Target, an MPN domain-containing protein from bacteria: MDYVALKDRNADEQPREKLLARGPAALSDAELIGLIFGTGTRVGGRSLSAVELGQVLIRAYGSLAKLARREAAQVAKATKGVGPAKAAQLAAAFEIGRRVEAAPPEARVTVRSPADVAAAYGPRLRDLPREVFVVVHLSTANVIQSEHTLTTGGLAASIVEPRQVFQRAILENAASVICLHNHPSGNPEPSREDVAITKQLCEAGAVLGIPVHDHVIIAGRGYTSLKERGLM

Starting binder, a minibinder of 81 residues: MKKEEKKFESLDEKIQKEIYETYLFAAFEIIERAVKDNGGKLTKKDKKKLKKLLKFLEKFPKKFENFFENKYLKDFKKFLE

The site is a mostly helical patch of the target. Pro162, Phe166, Ile170 and Leu171 form one nonpolar stretch and Ala204, Ala206, Val207 and Leu208 another, bordered by polar residues such as Glu161, Arg163, Gln167, Arg168, Asn173, Gln200 and Glu203. The binder lays its second helix across this patch, flanked by its first and third. Throughout, residues numbered above 160 are the target's and all others the binder's. Every structure and outcome here comes from a predictive model, and nothing has been measured in the laboratory. Each variant is built on and compared with the baseline, the best design up to that point.

The first variant pairs I19V with K49E and is less likely to bind, by the model. In the second helix, Ile19 lies against Ala204, Val207 and Leu208; the shorter valine no longer reaches Val207. In the third, Lys49 donates hydrogen bonds to Asn173 and the backbone of Ile170. Glutamate cannot donate them and merely rests on Ile170, while Lys45 comes to lie against Asn173. Either change could be responsible, and the starting design remains the baseline.

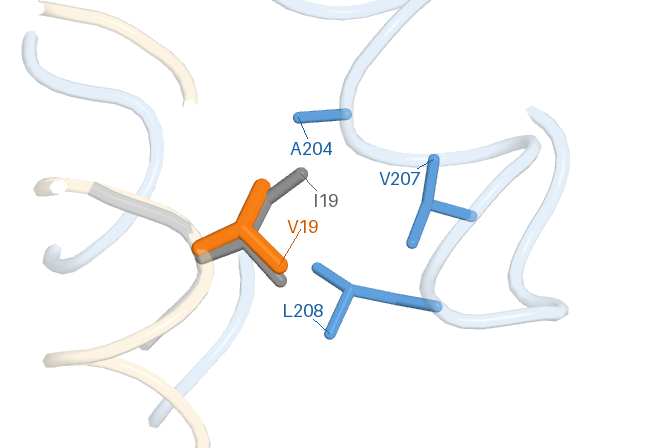
I19V beside Ala204, Val207 and Leu208, with the old side chain in gray, the new one in orange and target residues in blue. Dashes in these pictures mark polar contacts in a single prediction; the text counts only contacts that most of the models share.

With I15L and R33D, the model finds binding more likely. Both lie in the second helix. Ile15 touches Gln200, whereas leucine, which branches farther from the backbone, meets the ring of Pro162 and the side chain of Glu203. Arg33 only grazes Leu171, and aspartate makes no lasting contact. A better fit at position 15 is the plausible explanation, though it is not tested alone. This variant becomes the baseline.

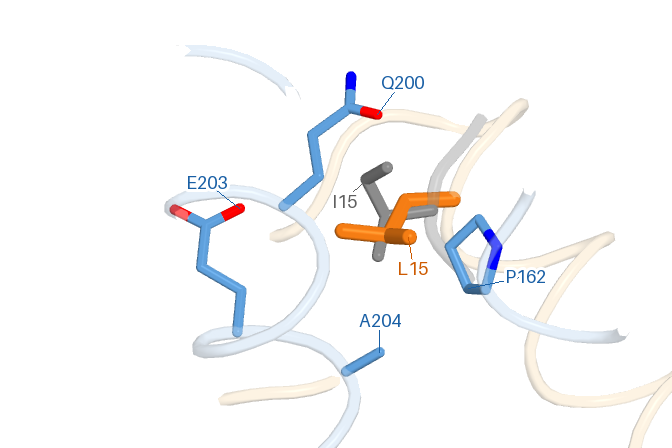
I15L with Pro162, Gln200, Glu203 and Ala204, the old binder overlaid on the new pose.

Combining E4Q, E18Q, I19V and E21L raises the predicted likelihood of binding. Glu18 sits close to the like charge of Glu161; glutamine removes that repulsion while still touching Glu161 and Pro162 and hydrogen bonding to the backbone of Arg163. In the first helix, Gln4 turns a glancing contact into packing on Val207 and a hydrogen bond to its backbone. Val19 again falls short of Val207, and Leu21, like the glutamate before it, only brushes Arg163. The binder also shifts, bringing Leu11 onto Val207, Leu15 onto Gln200 and Ala26 onto Ile170. All four changes enter the baseline, with no way to divide the credit.

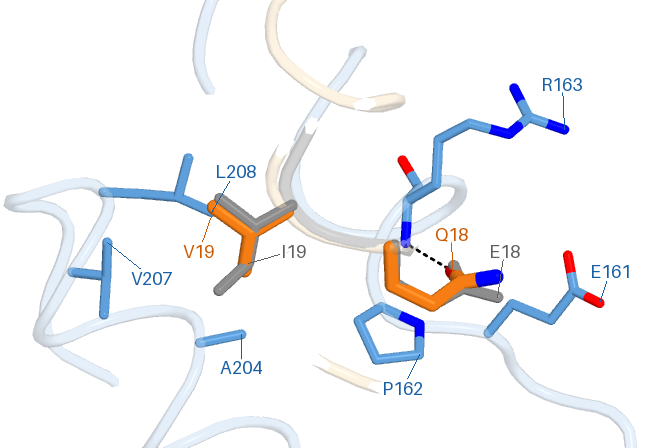
E18Q and I19V with Glu161, Pro162, Arg163, Ala204, Val207 and Leu208.

A variant carrying L15F, Q18K, F25L and K49I is far less likely to bind, by the model, which cannot place it reliably. The old contacts suggest several hazards. Phenylalanine may be too large for the space Leu15 fills, Lys18 brings positive charge near Arg163, Leu25 removes the ring lying on Arg163 and Gln167, and Ile49 cannot make lysine's hydrogen bonds. The baseline stands.

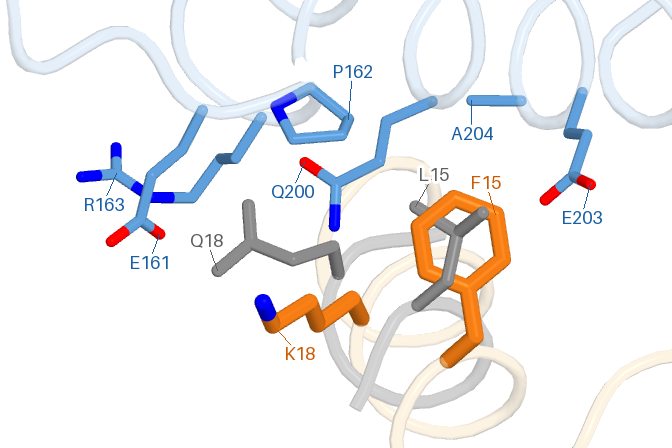
L15F and Q18K with Glu161, Pro162, Arg163, Gln200, Glu203 and Ala204.

K45R and N66H leave the predicted likelihood of binding about where it was. Arginine at position 45, in the third helix, settles against Asn173, which lysine barely reaches. Position 66, in the fourth helix, stays clear of the target with either residue. An added contact at the rim seems to be worth little here, and neither change is kept.

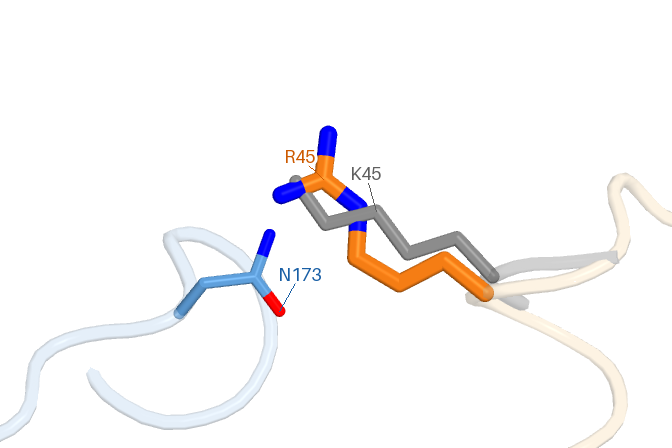
K45R beside Asn173, the old binder overlaid on the new pose.

F25M together with A26K makes binding much less likely, by the model, and no dependable pose emerges. Ala26 fits its methyl group against Ile170, so a long, charged lysine probably has neither room nor a partner there. Methionine also gives up the flat face that Phe25 presents to Arg163 and Gln167. The pair is dropped.

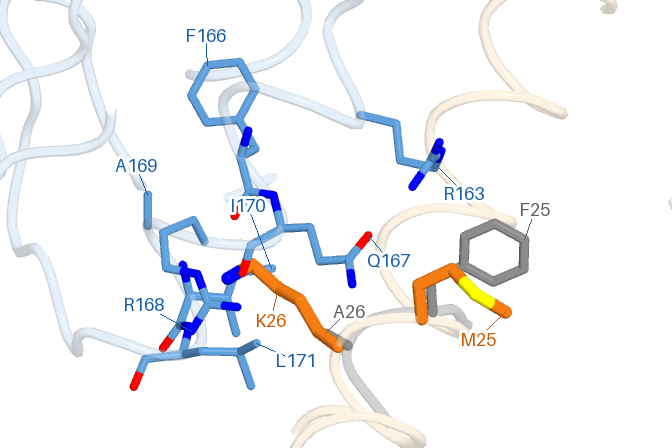
F25M and A26K, overlaid on the earlier pose, near Arg163, Phe166, Gln167, Ile170 and Leu171.

For T22E with K49G, the predicted chance of binding falls steeply, and the binder's position becomes uncertain. Thr22 sits mid-interface against Arg163, Phe166 and Leu208, where glutamate would probably bury a charge on largely nonpolar surface. Glycine removes the hydrogen bonds of Lys49 and may loosen the third helix. Neither is carried forward.

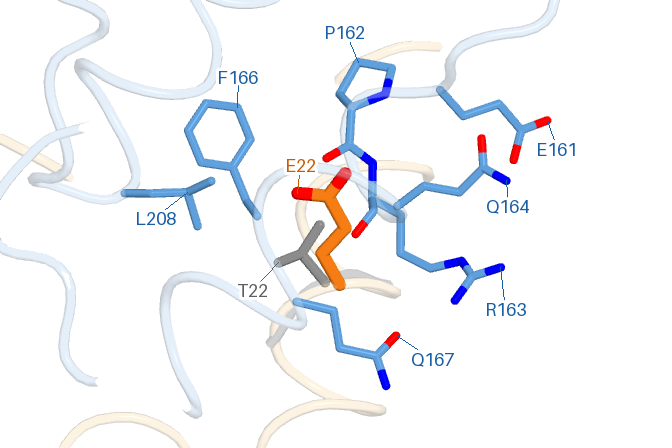
T22E, overlaid on the earlier pose, with target residues including Arg163, Phe166 and Leu208.

L15F, this time with I30R, gives a design that the model rates far less likely to bind and cannot dock with confidence. Ile30 makes a hydrophobic contact with Leu171, for which charged arginine is a poor substitute. Phe15 has now appeared in two variants without a reliable pose, which fits crowding among Pro162, Gln200 and Glu203 but does not prove it. The baseline is retained.

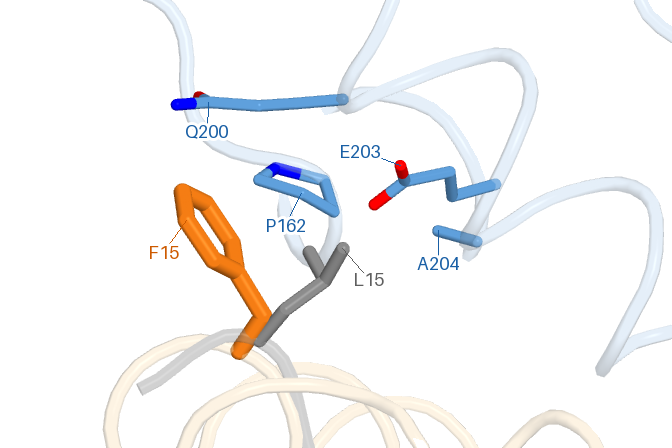
L15F among Pro162, Gln200, Glu203 and Ala204.

The variant with Q4P and L53N is less likely to bind, by the model. Proline loses the hydrogen bond of Gln4 and hardly touches Val207. In the third helix, the smaller, polar Asn53 gives up leucine's packing on Ile170. Lys7 also leaves Ala206, and Lys49 loses its bond to the Ile170 backbone. Both flanks of the interface appear to loosen, and the variant is set aside.

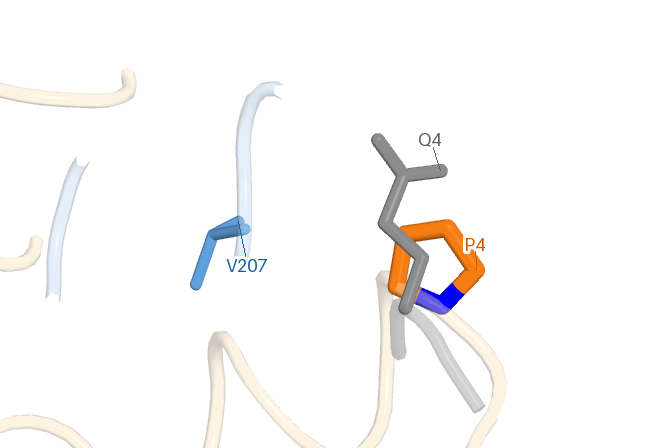
Q4P beside Val207.

Introducing L11I, Q18R, L21F and F25W sharply lowers the modelled likelihood of binding, leaving no trustworthy pose. Leu11, in the loop before the second helix, rests on Glu203 and Val207, and isoleucine alters that shape. The other changes all add bulk around Arg163, and Arg18 adds a like charge as well. Crowding and repulsion are reasonable suspects, and none of the changes is adopted.

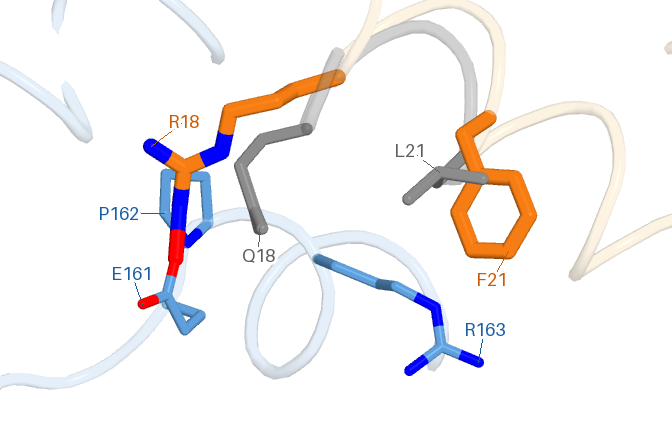
Q18R and L21F with Glu161, Pro162 and Arg163.

With F25A and K49A, binding is less likely by the model. Ala25 still touches Gln167 but not Arg163, and Ala49 has no steady contact at all. The baseline stays, yet the result is informative: a pose survives without either long side chain. The earlier collapses involving these positions therefore probably owe something to the residues introduced or to accompanying changes, such as A26K and T22E.

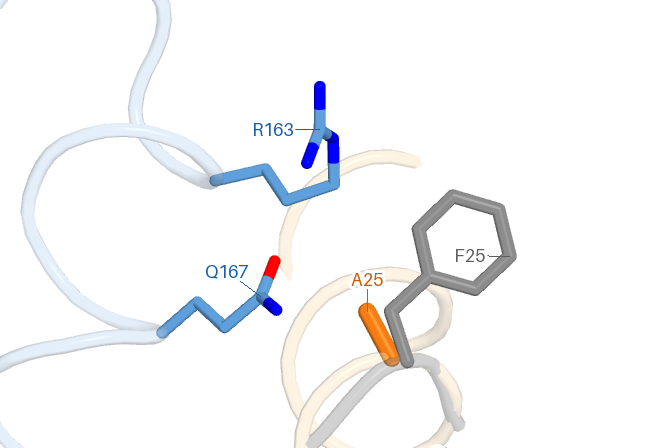
F25A with Arg163 and Gln167, the old binder overlaid on the new pose.

L15V and K49W produce a variant far less likely to bind, according to the model. Valine touches Gln200 and Ala204 but loses leucine's contacts with Pro162 and Glu203. Tryptophan lies on Ile170 without forming lysine's hydrogen bonds, and a new contact between Leu21 and Arg163 does not compensate. Reach at position 15 and hydrogen bonding at 49 may both matter, and the baseline keeps leucine and lysine.

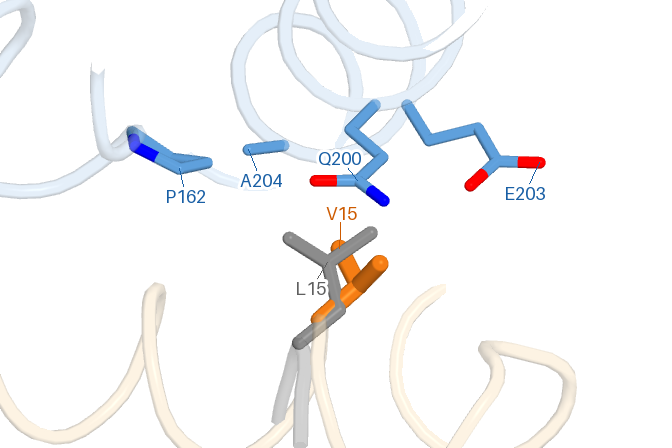
L15V with Pro162, Gln200, Glu203 and Ala204.

The model judges the pair K7L and L24A more likely to bind. In the first helix, leucine rests on Ala206 just as lysine did, while position 24, in the second, has no steady target contact before or after. The contacts alone do not explain the gain. Leucine may be a better nonpolar partner for Ala206, or alanine may suit the binder's own fold. Both changes join the baseline.

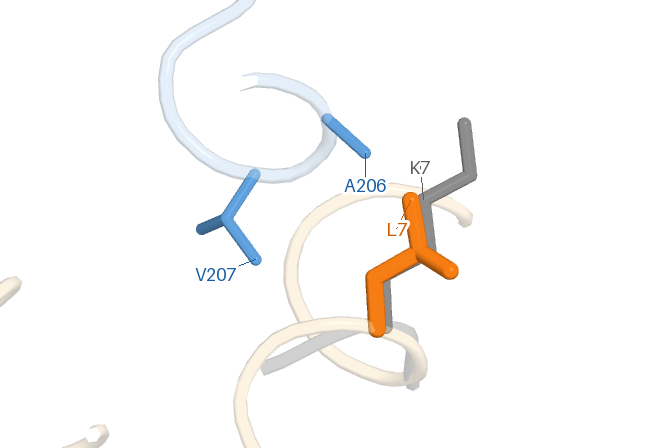
K7L with Ala206 and Val207, the old binder overlaid on the new pose.

After F8V and K45N, predicted binding is much less likely. Val8 still touches Val207, but its first-helix neighbors lose their packing, Gln4 on Val207 and Leu7 on Ala206. Asn45 skims Asn173 much as lysine did, and Phe25 picks up Gln167. Since little changes at position 45, the large ring of Phe8 may be what holds the first helix in place. The variant is discarded.

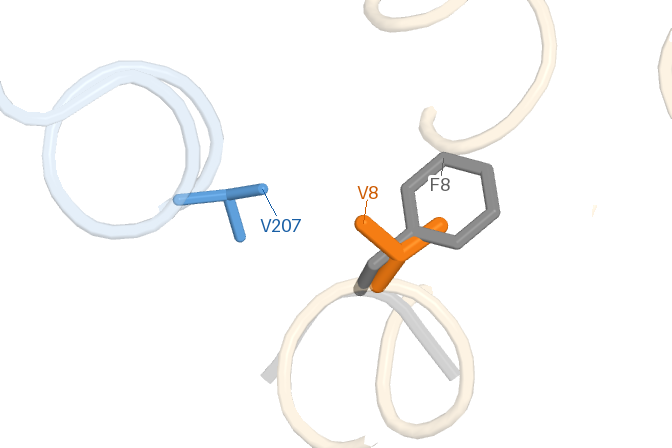
F8V beside Val207.

The set L11K, Y23N, E29D and F56M is far less likely to bind, by the model, and yields no credible pose. Lys11 and Asn23 put polar groups where leucine and tyrosine cover Val207 and Leu208, and Met56 removes an aromatic ring from Val207. Asp29 shortens the side chain that pairs with Arg168. Disruption of the hydrophobic cluster is a likely cause, though no change is isolated. The baseline holds.

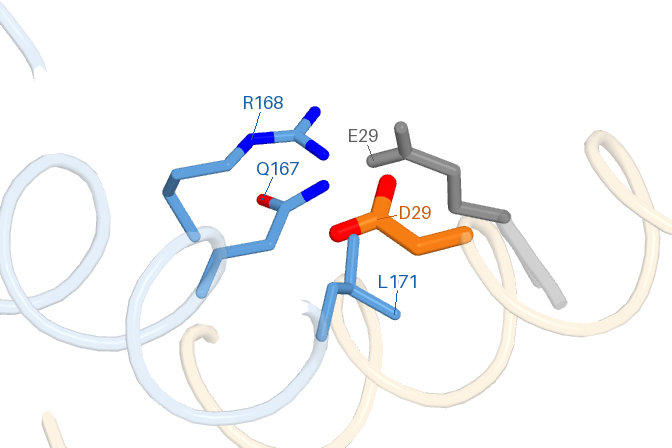
E29D, overlaid on the earlier pose, with Gln167, Arg168 and Leu171.

K3R, E29D, K45E and K49A together lower the predicted likelihood of binding. Asp29 keeps the hydrogen bond to Gln167 and the contact with Leu171 but loses the salt bridge to Arg168, apparently being too short. Ala49 forfeits the hydrogen bonds to Asn173 and the backbones of Ile170 and Leu171. Glu45 loses a faint contact with Asn173, position 3 stays away from the target, and Phe25 gains Gln167. The missing polar bonds probably account for the decline, and these changes are not kept.

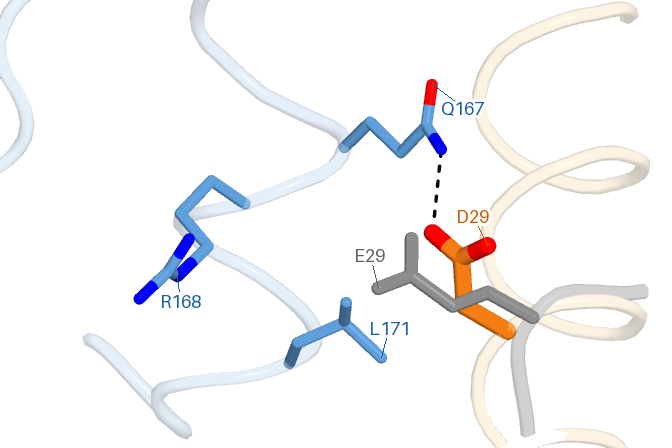
E29D with Gln167, Arg168 and Leu171.

With D33R and F68L, the model finds binding about as likely as before. The restored Arg33 just grazes Leu171, and position 68, in a loop, makes no steady contact either way. This supports the inference that the earlier gain from I15L and R33D came mainly from the leucine. The baseline is unchanged.

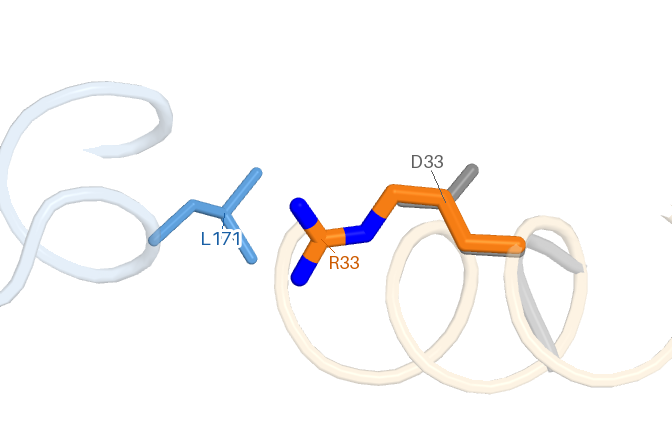
D33R beside Leu171.

The best design overall carries E4Q, K7L, I15L, E18Q, I19V, E21L, L24A and R33D. By the model, it is far more likely to bind than the starting design, and its interface is predicted with confidence.

Final binder: MKKQEKLFESLDEKLQKQVYLTYAFAAFEIIEDAVKDNGGKLTKKDKKKLKKLLKFLEKFPKKFENFFENKYLKDFKKFLE

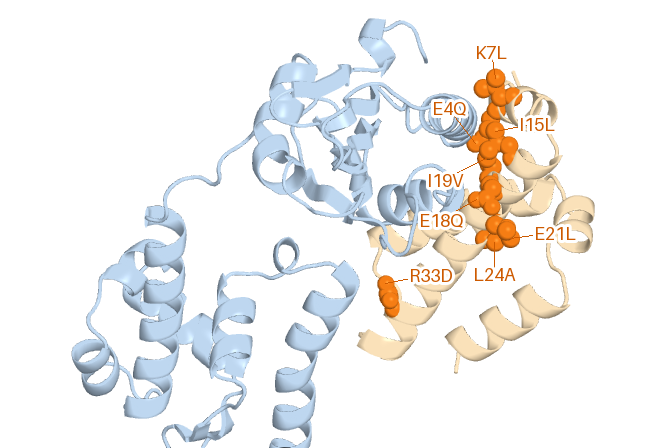
The final complex, with the target in pale blue, the binder in pale orange and side chains that differ from the start as orange spheres.

For this target, the predictions favor close nonpolar cover of Ala204, Ala206, Val207 and Leu208, supplied by Leu7, Phe8, Leu11, Val19, Tyr23 and Phe56. Leucine is the preferred fit at position 15, against Pro162, Gln200 and Glu203. The middle of the interface appears to need small, uncharged residues at 22 and 26, with Phe25 lying on Arg163 and the aliphatic Ile30 and Leu53 covering Leu171 and Ile170.

Around that core, the predictions favor polar side chains of the right length and charge: glutamine at 4 and 18 for hydrogen bonds to the target backbone, glutamate at 29 to reach Arg168, and lysine at 49 to bond with Asn173 and the nearby backbone. They argue against charge at 22, 26 or 30, positive or bulkier residues near Arg163, a smaller side chain at 8, phenylalanine or valine at 15, and replacement of Lys49. Positions 33, 66 and 68 seem to matter little. Because every variant combines changes, each of these preferences remains an inference from the modelled comparisons.